# Fitting a helical minibinder to a bacterial antidote protein

How do you cover a surface that mixes opposite charges with greasy side chains? Our target, the antidote component of a bacterial toxin-antitoxin system, poses that problem. Its loops offer arginine, histidine and backbone groups, while the neighboring helices carry acidic residues, with leucine, isoleucine and aromatic rings nearby.

The target sequence: MTDWQDRISIDPNVCHGRPCIKGTRIWVSLIVDNLAEGISEQELLAAYPQLTIEDIRAALAYAAEMTRERIIPIPAKATGA

The starting 80-residue minibinder: SSLARLIRASKRLVEKAEEVVEDIEEETDPDDKDAKASMEMARAQIKAFKKAIKENADNEEKLRREFKIFKIFYKKVKAW

All structures and binding effects here are computed estimates, untested by experiment. Each candidate makes one or more swaps in the incumbent, the best design so far, and is judged against it.

## The middle of helix 3

I72S yields a far looser predicted binder. The binder's Ile72 rests against target Asn34 and Glu37. Serine offers only a hydrogen bond to Asn34, and binder Phe73 loses touch with target Leu30. A small polar group probably cannot replace the lost packing.

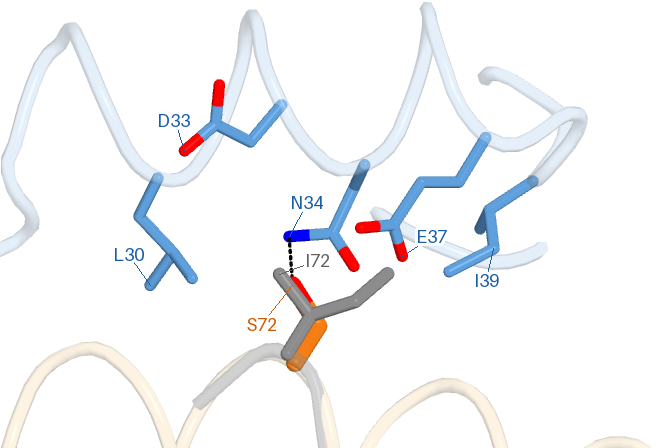
I72S near target Leu30, Asn34 and Glu37, with the old side chain gray, the new one orange and target residues blue. Here and below, any dashes link polar atoms that lie close in one sampled model; a bond that most other predictions lack is treated as absent in the text.

Variant I72N shows a loss in predicted affinity. Asparagine still lies against target Asn34 and hydrogen bonds to both it and Glu37. That fuller fit may explain why it costs less than serine, but in this setting isoleucine stays.

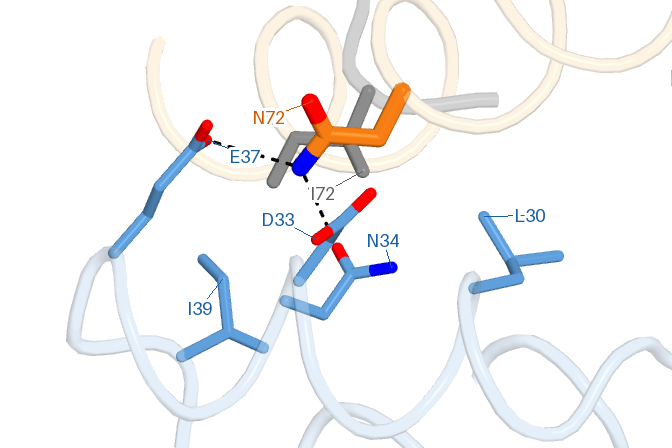
I72N beside target Asp33, Asn34 and Glu37.

## Around the target's His16 and Trp27

Carrying D34Y, the binder forms a weaker modeled interaction. Its Asp34, on helix 2, touches target Asn13 and Val14, hydrogen bonds to the backbone of Cys15 and His16, and holds Arg25 through a salt bridge and its own backbone. Tyrosine merely leans on Val14 and Arg25, suggesting that the polar network matters more than added bulk.

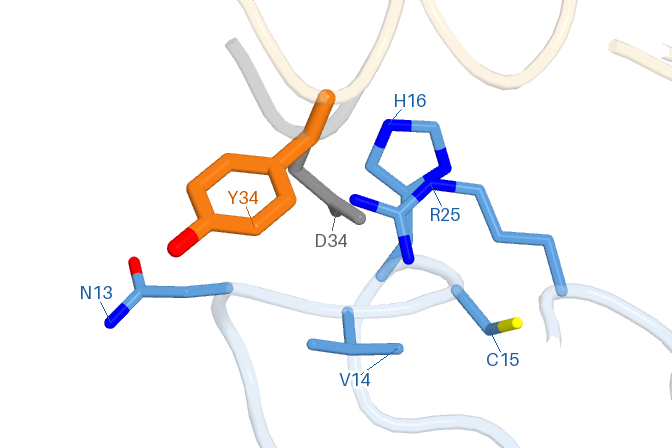
D34Y among target Val14, Cys15, His16 and Arg25.

With W80Y, the binder is predicted to bind more tightly, and this becomes the incumbent. Like tryptophan, the terminal tyrosine sits against target His16 and Trp27, but it also hydrogen bonds to His16, a plausible source of the gain. Binder Asp32 and Asp34 pick up contacts with that histidine too, and binder Met41 meets target Ile26.

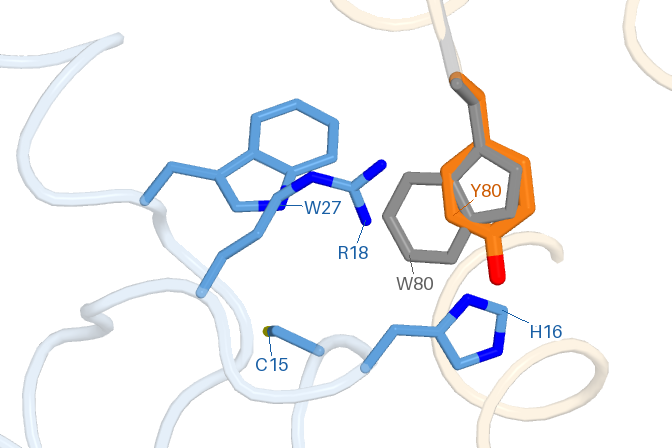
W80Y beside target His16 and Trp27.

Our model suggests that K76H leaves recognition about the same, so lysine stays. On binder helix 3, both residues contact target Trp27, Ser29 and Leu30 and hydrogen bond to Ser29. Histidine replaces the salt bridge to target Asp33 with a hydrogen bond, apparently an adequate substitute.

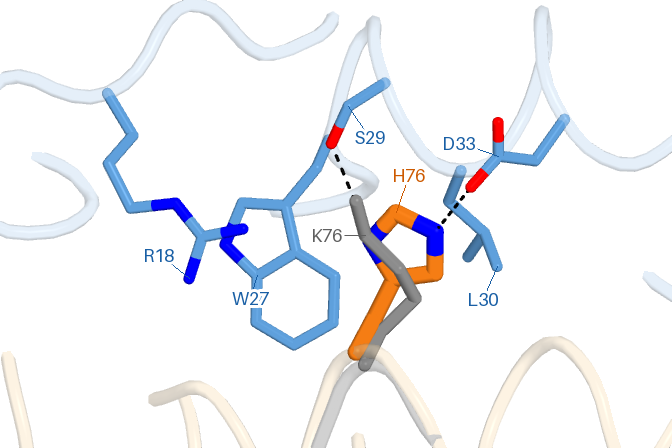
K76H with target Trp27, Ser29, Leu30 and Asp33.

## Across helices 2 and 3

In silico, the affinity of D32L/D34R/R65Y/K68E declines sharply. No reliable bound arrangement emerges, so only the old contacts guide us. Binder Asp34 paired with target Arg25, binder Arg65 with target Glu43, and binder Lys68 lay beside target Glu37. Reversing two charges and removing another could well turn attraction into repulsion.

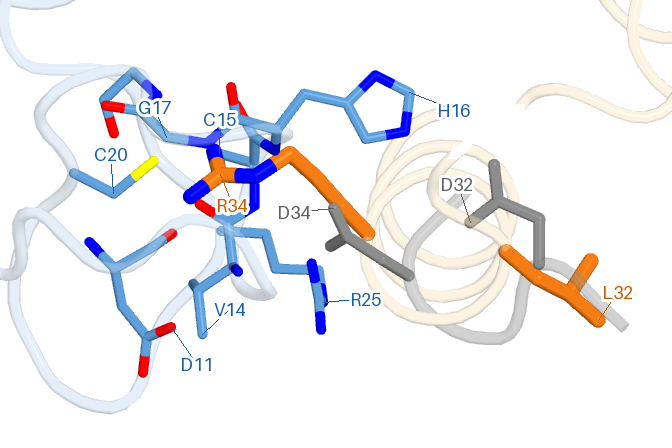
D34R and D32L laid onto the earlier pose, near target His16, Arg18 and Arg25.

D34G/Q45Y/I72V/Y80H yields a much looser predicted binder, whose position on the target is uncertain. The swaps remove the binder's Asp34 carboxylate and alter residues that touched target Tyr48, Asn34 and His16. Their separate costs are unknown.

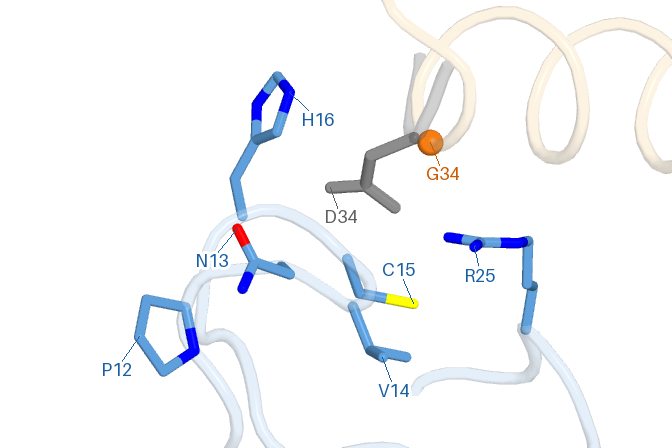
D34G overlaid on the earlier pose, with target Cys15, His16 and Arg25.

Variant A35N/R65M/K68R/K76A shows a large loss in computed affinity. Binder Met65 touches target Glu43 without the old salt bridge, while binder Ala76 keeps only target Trp27, giving up Ser29, Leu30 and Asp33. Binder Arg68 preserves the bond to target Glu37's backbone, and binder position 35 stays peripheral. The lost polar contacts are likely culprits, though no swap is isolated.

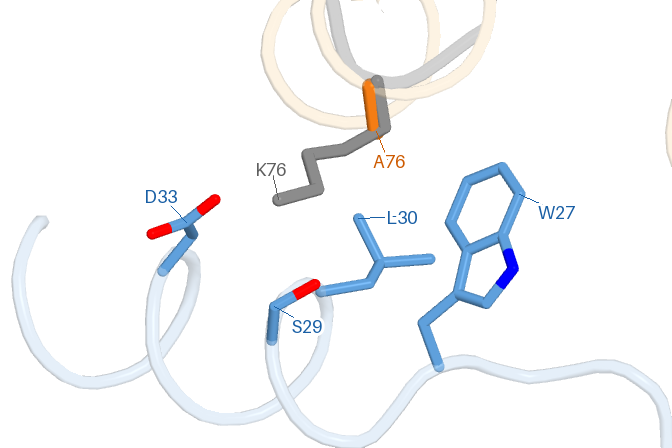
K76A facing target Trp27, Ser29, Leu30 and Asp33.

Carrying S38E/M41L/I69Y/Y80Q, the binder forms a far weaker predicted interaction and finds no dependable placement. Glutamine removes the ring that lay against target His16 and Trp27, and tyrosine may crowd target Ile39 where binder Ile69 fitted. Both explanations are conjecture.

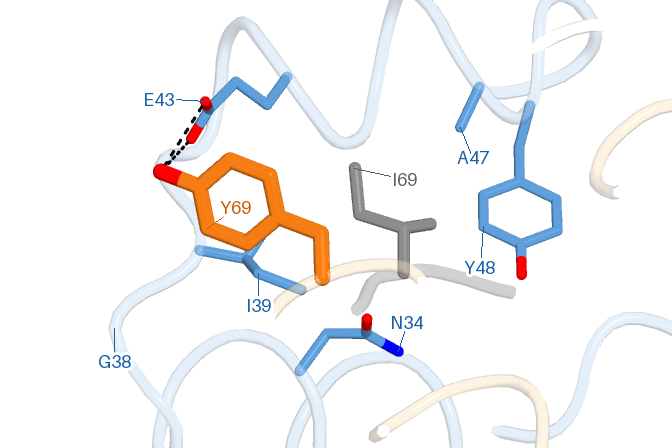
I69Y near target Ile39, Ala47 and Tyr48.

## Facing the target's Arg25

With A37W, the binder is predicted to bind less tightly. On helix 2, tryptophan touches target Arg25 as alanine did, but the backbone of binder Asp34 loses its hydrogen bond to that arginine. The large ring finds no new partner and may be awkward to accommodate.

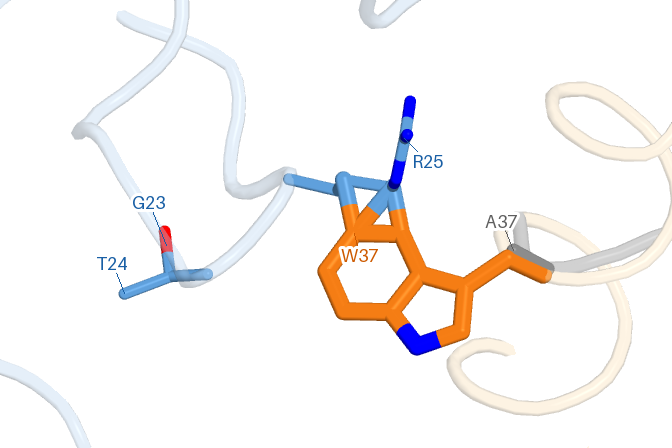
A37W beside target Gly23, Thr24 and Arg25.

Our model suggests that A37D makes little difference to recognition, and alanine stays. Aspartate adds a salt bridge to target Arg25, yet the same backbone bond from binder Asp34 disappears. Gain and loss may cancel.

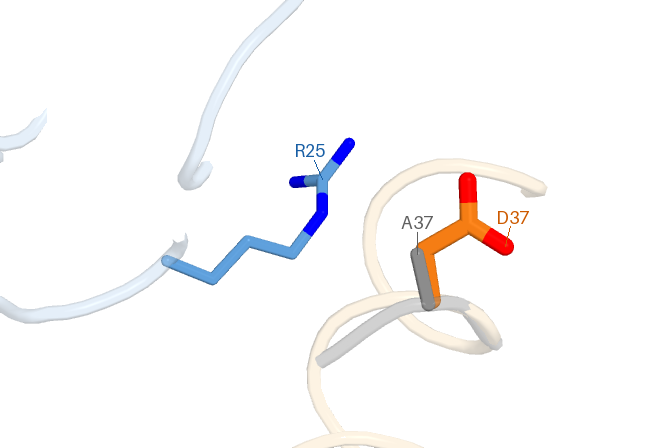
A37D beside target Arg25.

The computed affinity of D34E/Q45E/R65Q/V77A falls far below the incumbent's, with no trustworthy picture of the complex. Glutamate keeps the charge at binder position 34 but may be too long for the target loop, and binder Gln65 cannot form a salt bridge with target Glu43. The other swaps could also contribute.

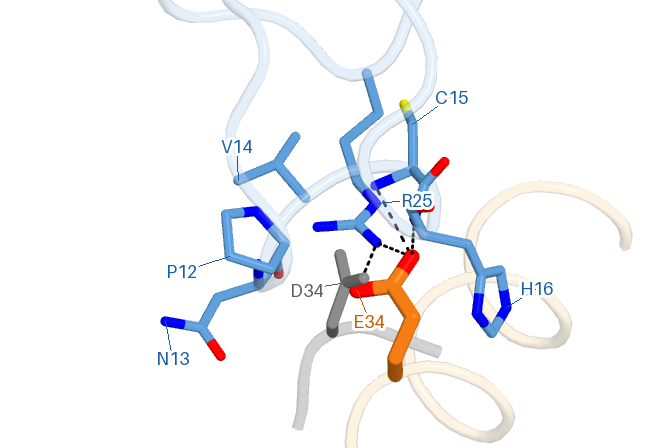
D34E near target Cys15, His16 and Arg25.

D34K yields a far looser binder in the model. Lysine touches only target Asn13, abandoning the loop hydrogen bonds and the Arg25 salt bridge, and binder Asp32 lets go of target His16. Placing a positive charge near arginine may be why this costs more than tyrosine did.

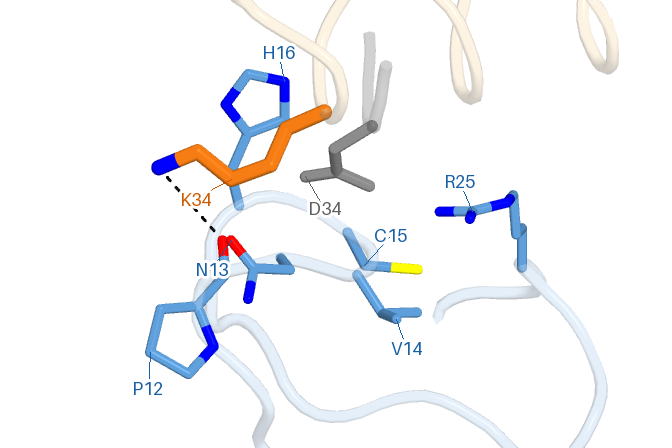
D34K with target Asn13, His16 and Arg25.

Variant A37G shows essentially no change in predicted affinity and is not kept. Glycine only grazes target Arg25, while binder Met41 gains contact with it. The alanine methyl group seems dispensable.

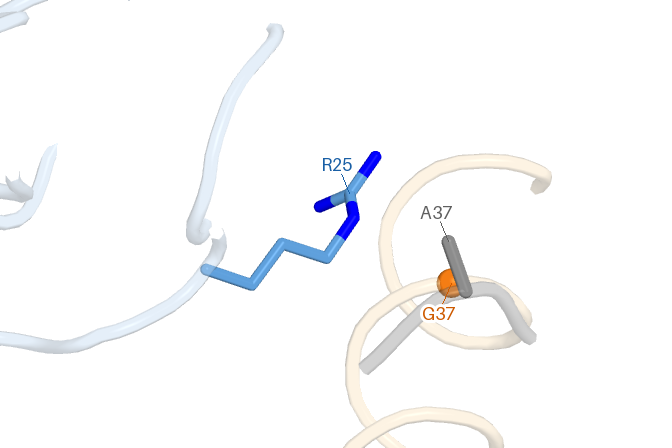
A37G next to target Arg25.

## The binder's helices and flanking loops

Carrying T28Y/S38V/I72N/F73L, the binder forms a stronger predicted interaction, and all four swaps enter the incumbent. In a binder loop, Tyr28 reaches target His16, where threonine had no lasting contact. Binder Val38 settles against target Arg25, which serine only brushed. Binder Asn72 hydrogen bonds to target Asn34 and Glu37, while binder Leu73 gives up most of phenylalanine's contact with target Leu30 and Tyr48.

Target His16 also gains a hydrogen bond from the backbone of binder Tyr80 and loses those from binder Asp32 and Asp34. Since I72N alone hurt the starting design, either its new surroundings suit it or the other swaps outweigh it. None can claim the credit alone.

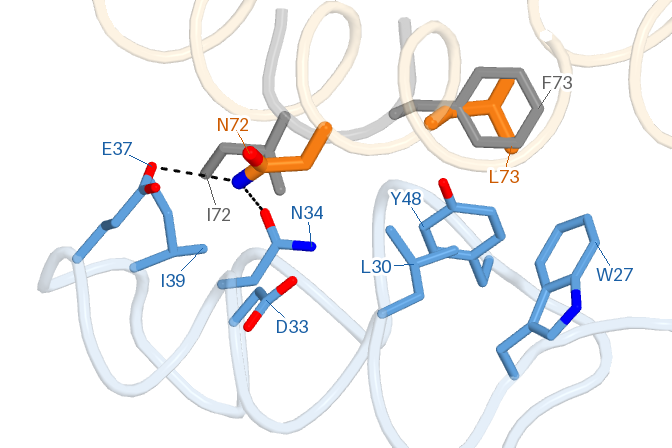
I72N and F73L with target Leu30, Asn34, Glu37 and Tyr48.

With D34L/K68Q/K76R/Y80W, the binder is expected to bind much less tightly, and its placement is unresolved. Leucine cannot reproduce aspartate's bonds to target Cys15 and Arg25, and tryptophan undoes an earlier favorable swap at target His16. Either could contribute.

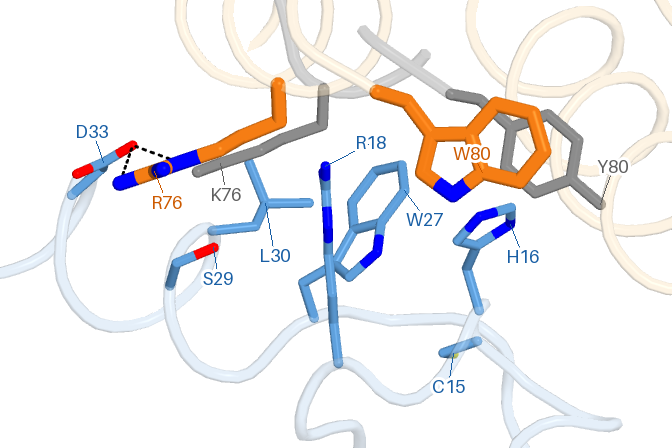
K76R and Y80W near target His16, Trp27 and Asp33.

Our model suggests that V38Q/R65N/K68Y/L73Y severely hinders recognition, leaving no convincing complex. Binder Arg65 and Lys68 had bonded to the target backbone at Gly38 and Glu37, with the arginine also pairing with target Glu43. Neutral replacements plausibly suit this acidic patch poorly, though the other swaps cloud the picture.

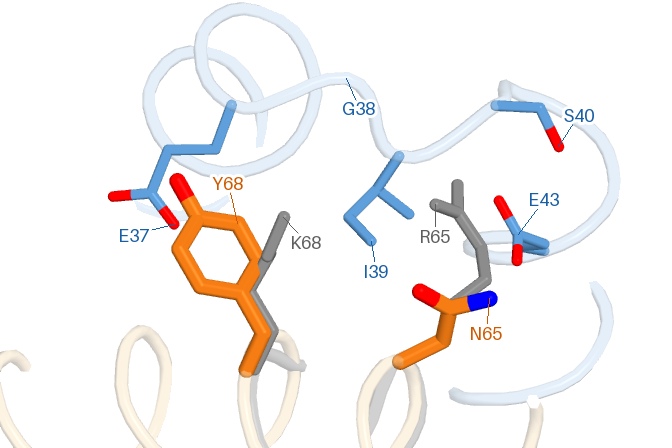
R65N and K68Y laid onto the earlier pose, beside target Glu37, Gly38 and Glu43.

In silico, affinity drops steeply for D34L/R65K/V77A/Y80Q, and the new contacts cannot be read reliably. Binder position 65 stays positive, but the carboxylate facing target Arg25, the valine against Trp27 and the ring against His16 all go, probably too much to lose together.

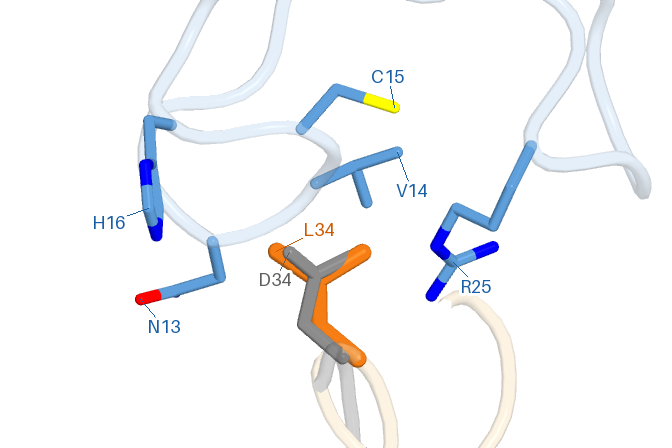
D34L overlaid on the earlier pose, near target Val14, Cys15 and Arg25.

A79P yields a far looser predicted binder. Binder Ala79 hardly reaches target Arg18, and proline makes no steady contact, so the damage looks indirect. Proline lacks the amide hydrogen that helices rely on and may distort the end of helix 3. Consistent with that, binder Tyr80 loses its hydrogen bonds to target His16 while gaining contact with target Trp27, and binder Tyr28 leaves the histidine too.

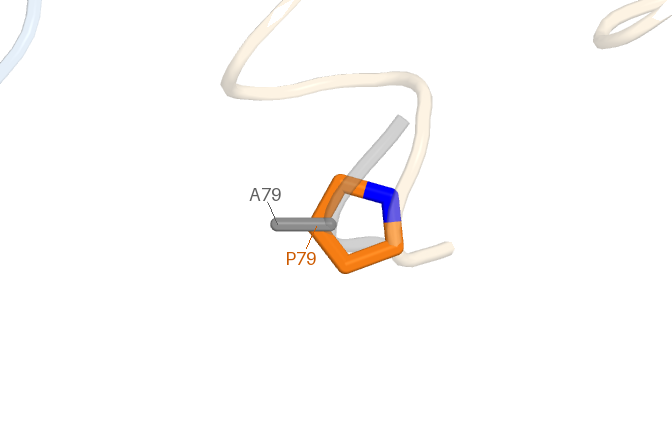
A79P, with no target residue close enough to be drawn.

## What the interface asks for

The best design carries T28Y/S38V/I72N/F73L/W80Y. It is predicted to bind far better than the start, with a confidently modeled interface.

Its sequence: SSLARLIRASKRLVEKAEEVVEDIEEEYDPDDKDAKAVMEMARAQIKAFKKAIKENADNEEKLRREFKIFKNLYKKVKAY

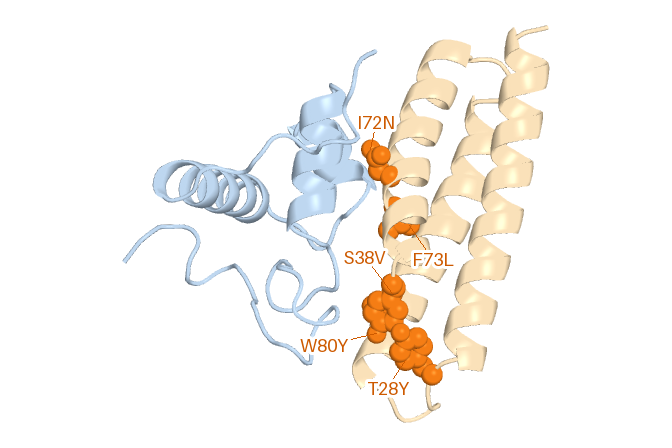
The final complex, with the target pale blue, the binder pale orange and side chains that differ from the start as orange spheres.

On helix 2, the predictions favor aspartate at binder position 34, where a short acidic side chain joins the target's loop backbone to its Arg25. At the binder's terminus they favor Tyr80, which both packs against and hydrogen bonds to target His16. Binder Tyr28, Val38, Asn72 and Leu73 are supported only as a set.

Along helix 3, binder position 76 accepts lysine or histidine, each lying against target Trp27 and Leu30 while bonding to Ser29 and Asp33. Binder Arg65 and Lys68 appear to suit the target's acidic Glu37 and Glu43 patch, although neither was changed alone. Binder position 37 is more forgiving, accepting alanine, glycine or aspartate.

In the binder, the predictions argue against a bulky or positive residue at 34, tryptophan at 37, serine at 72 and proline at 79, and against stripping away several polar anchors at once.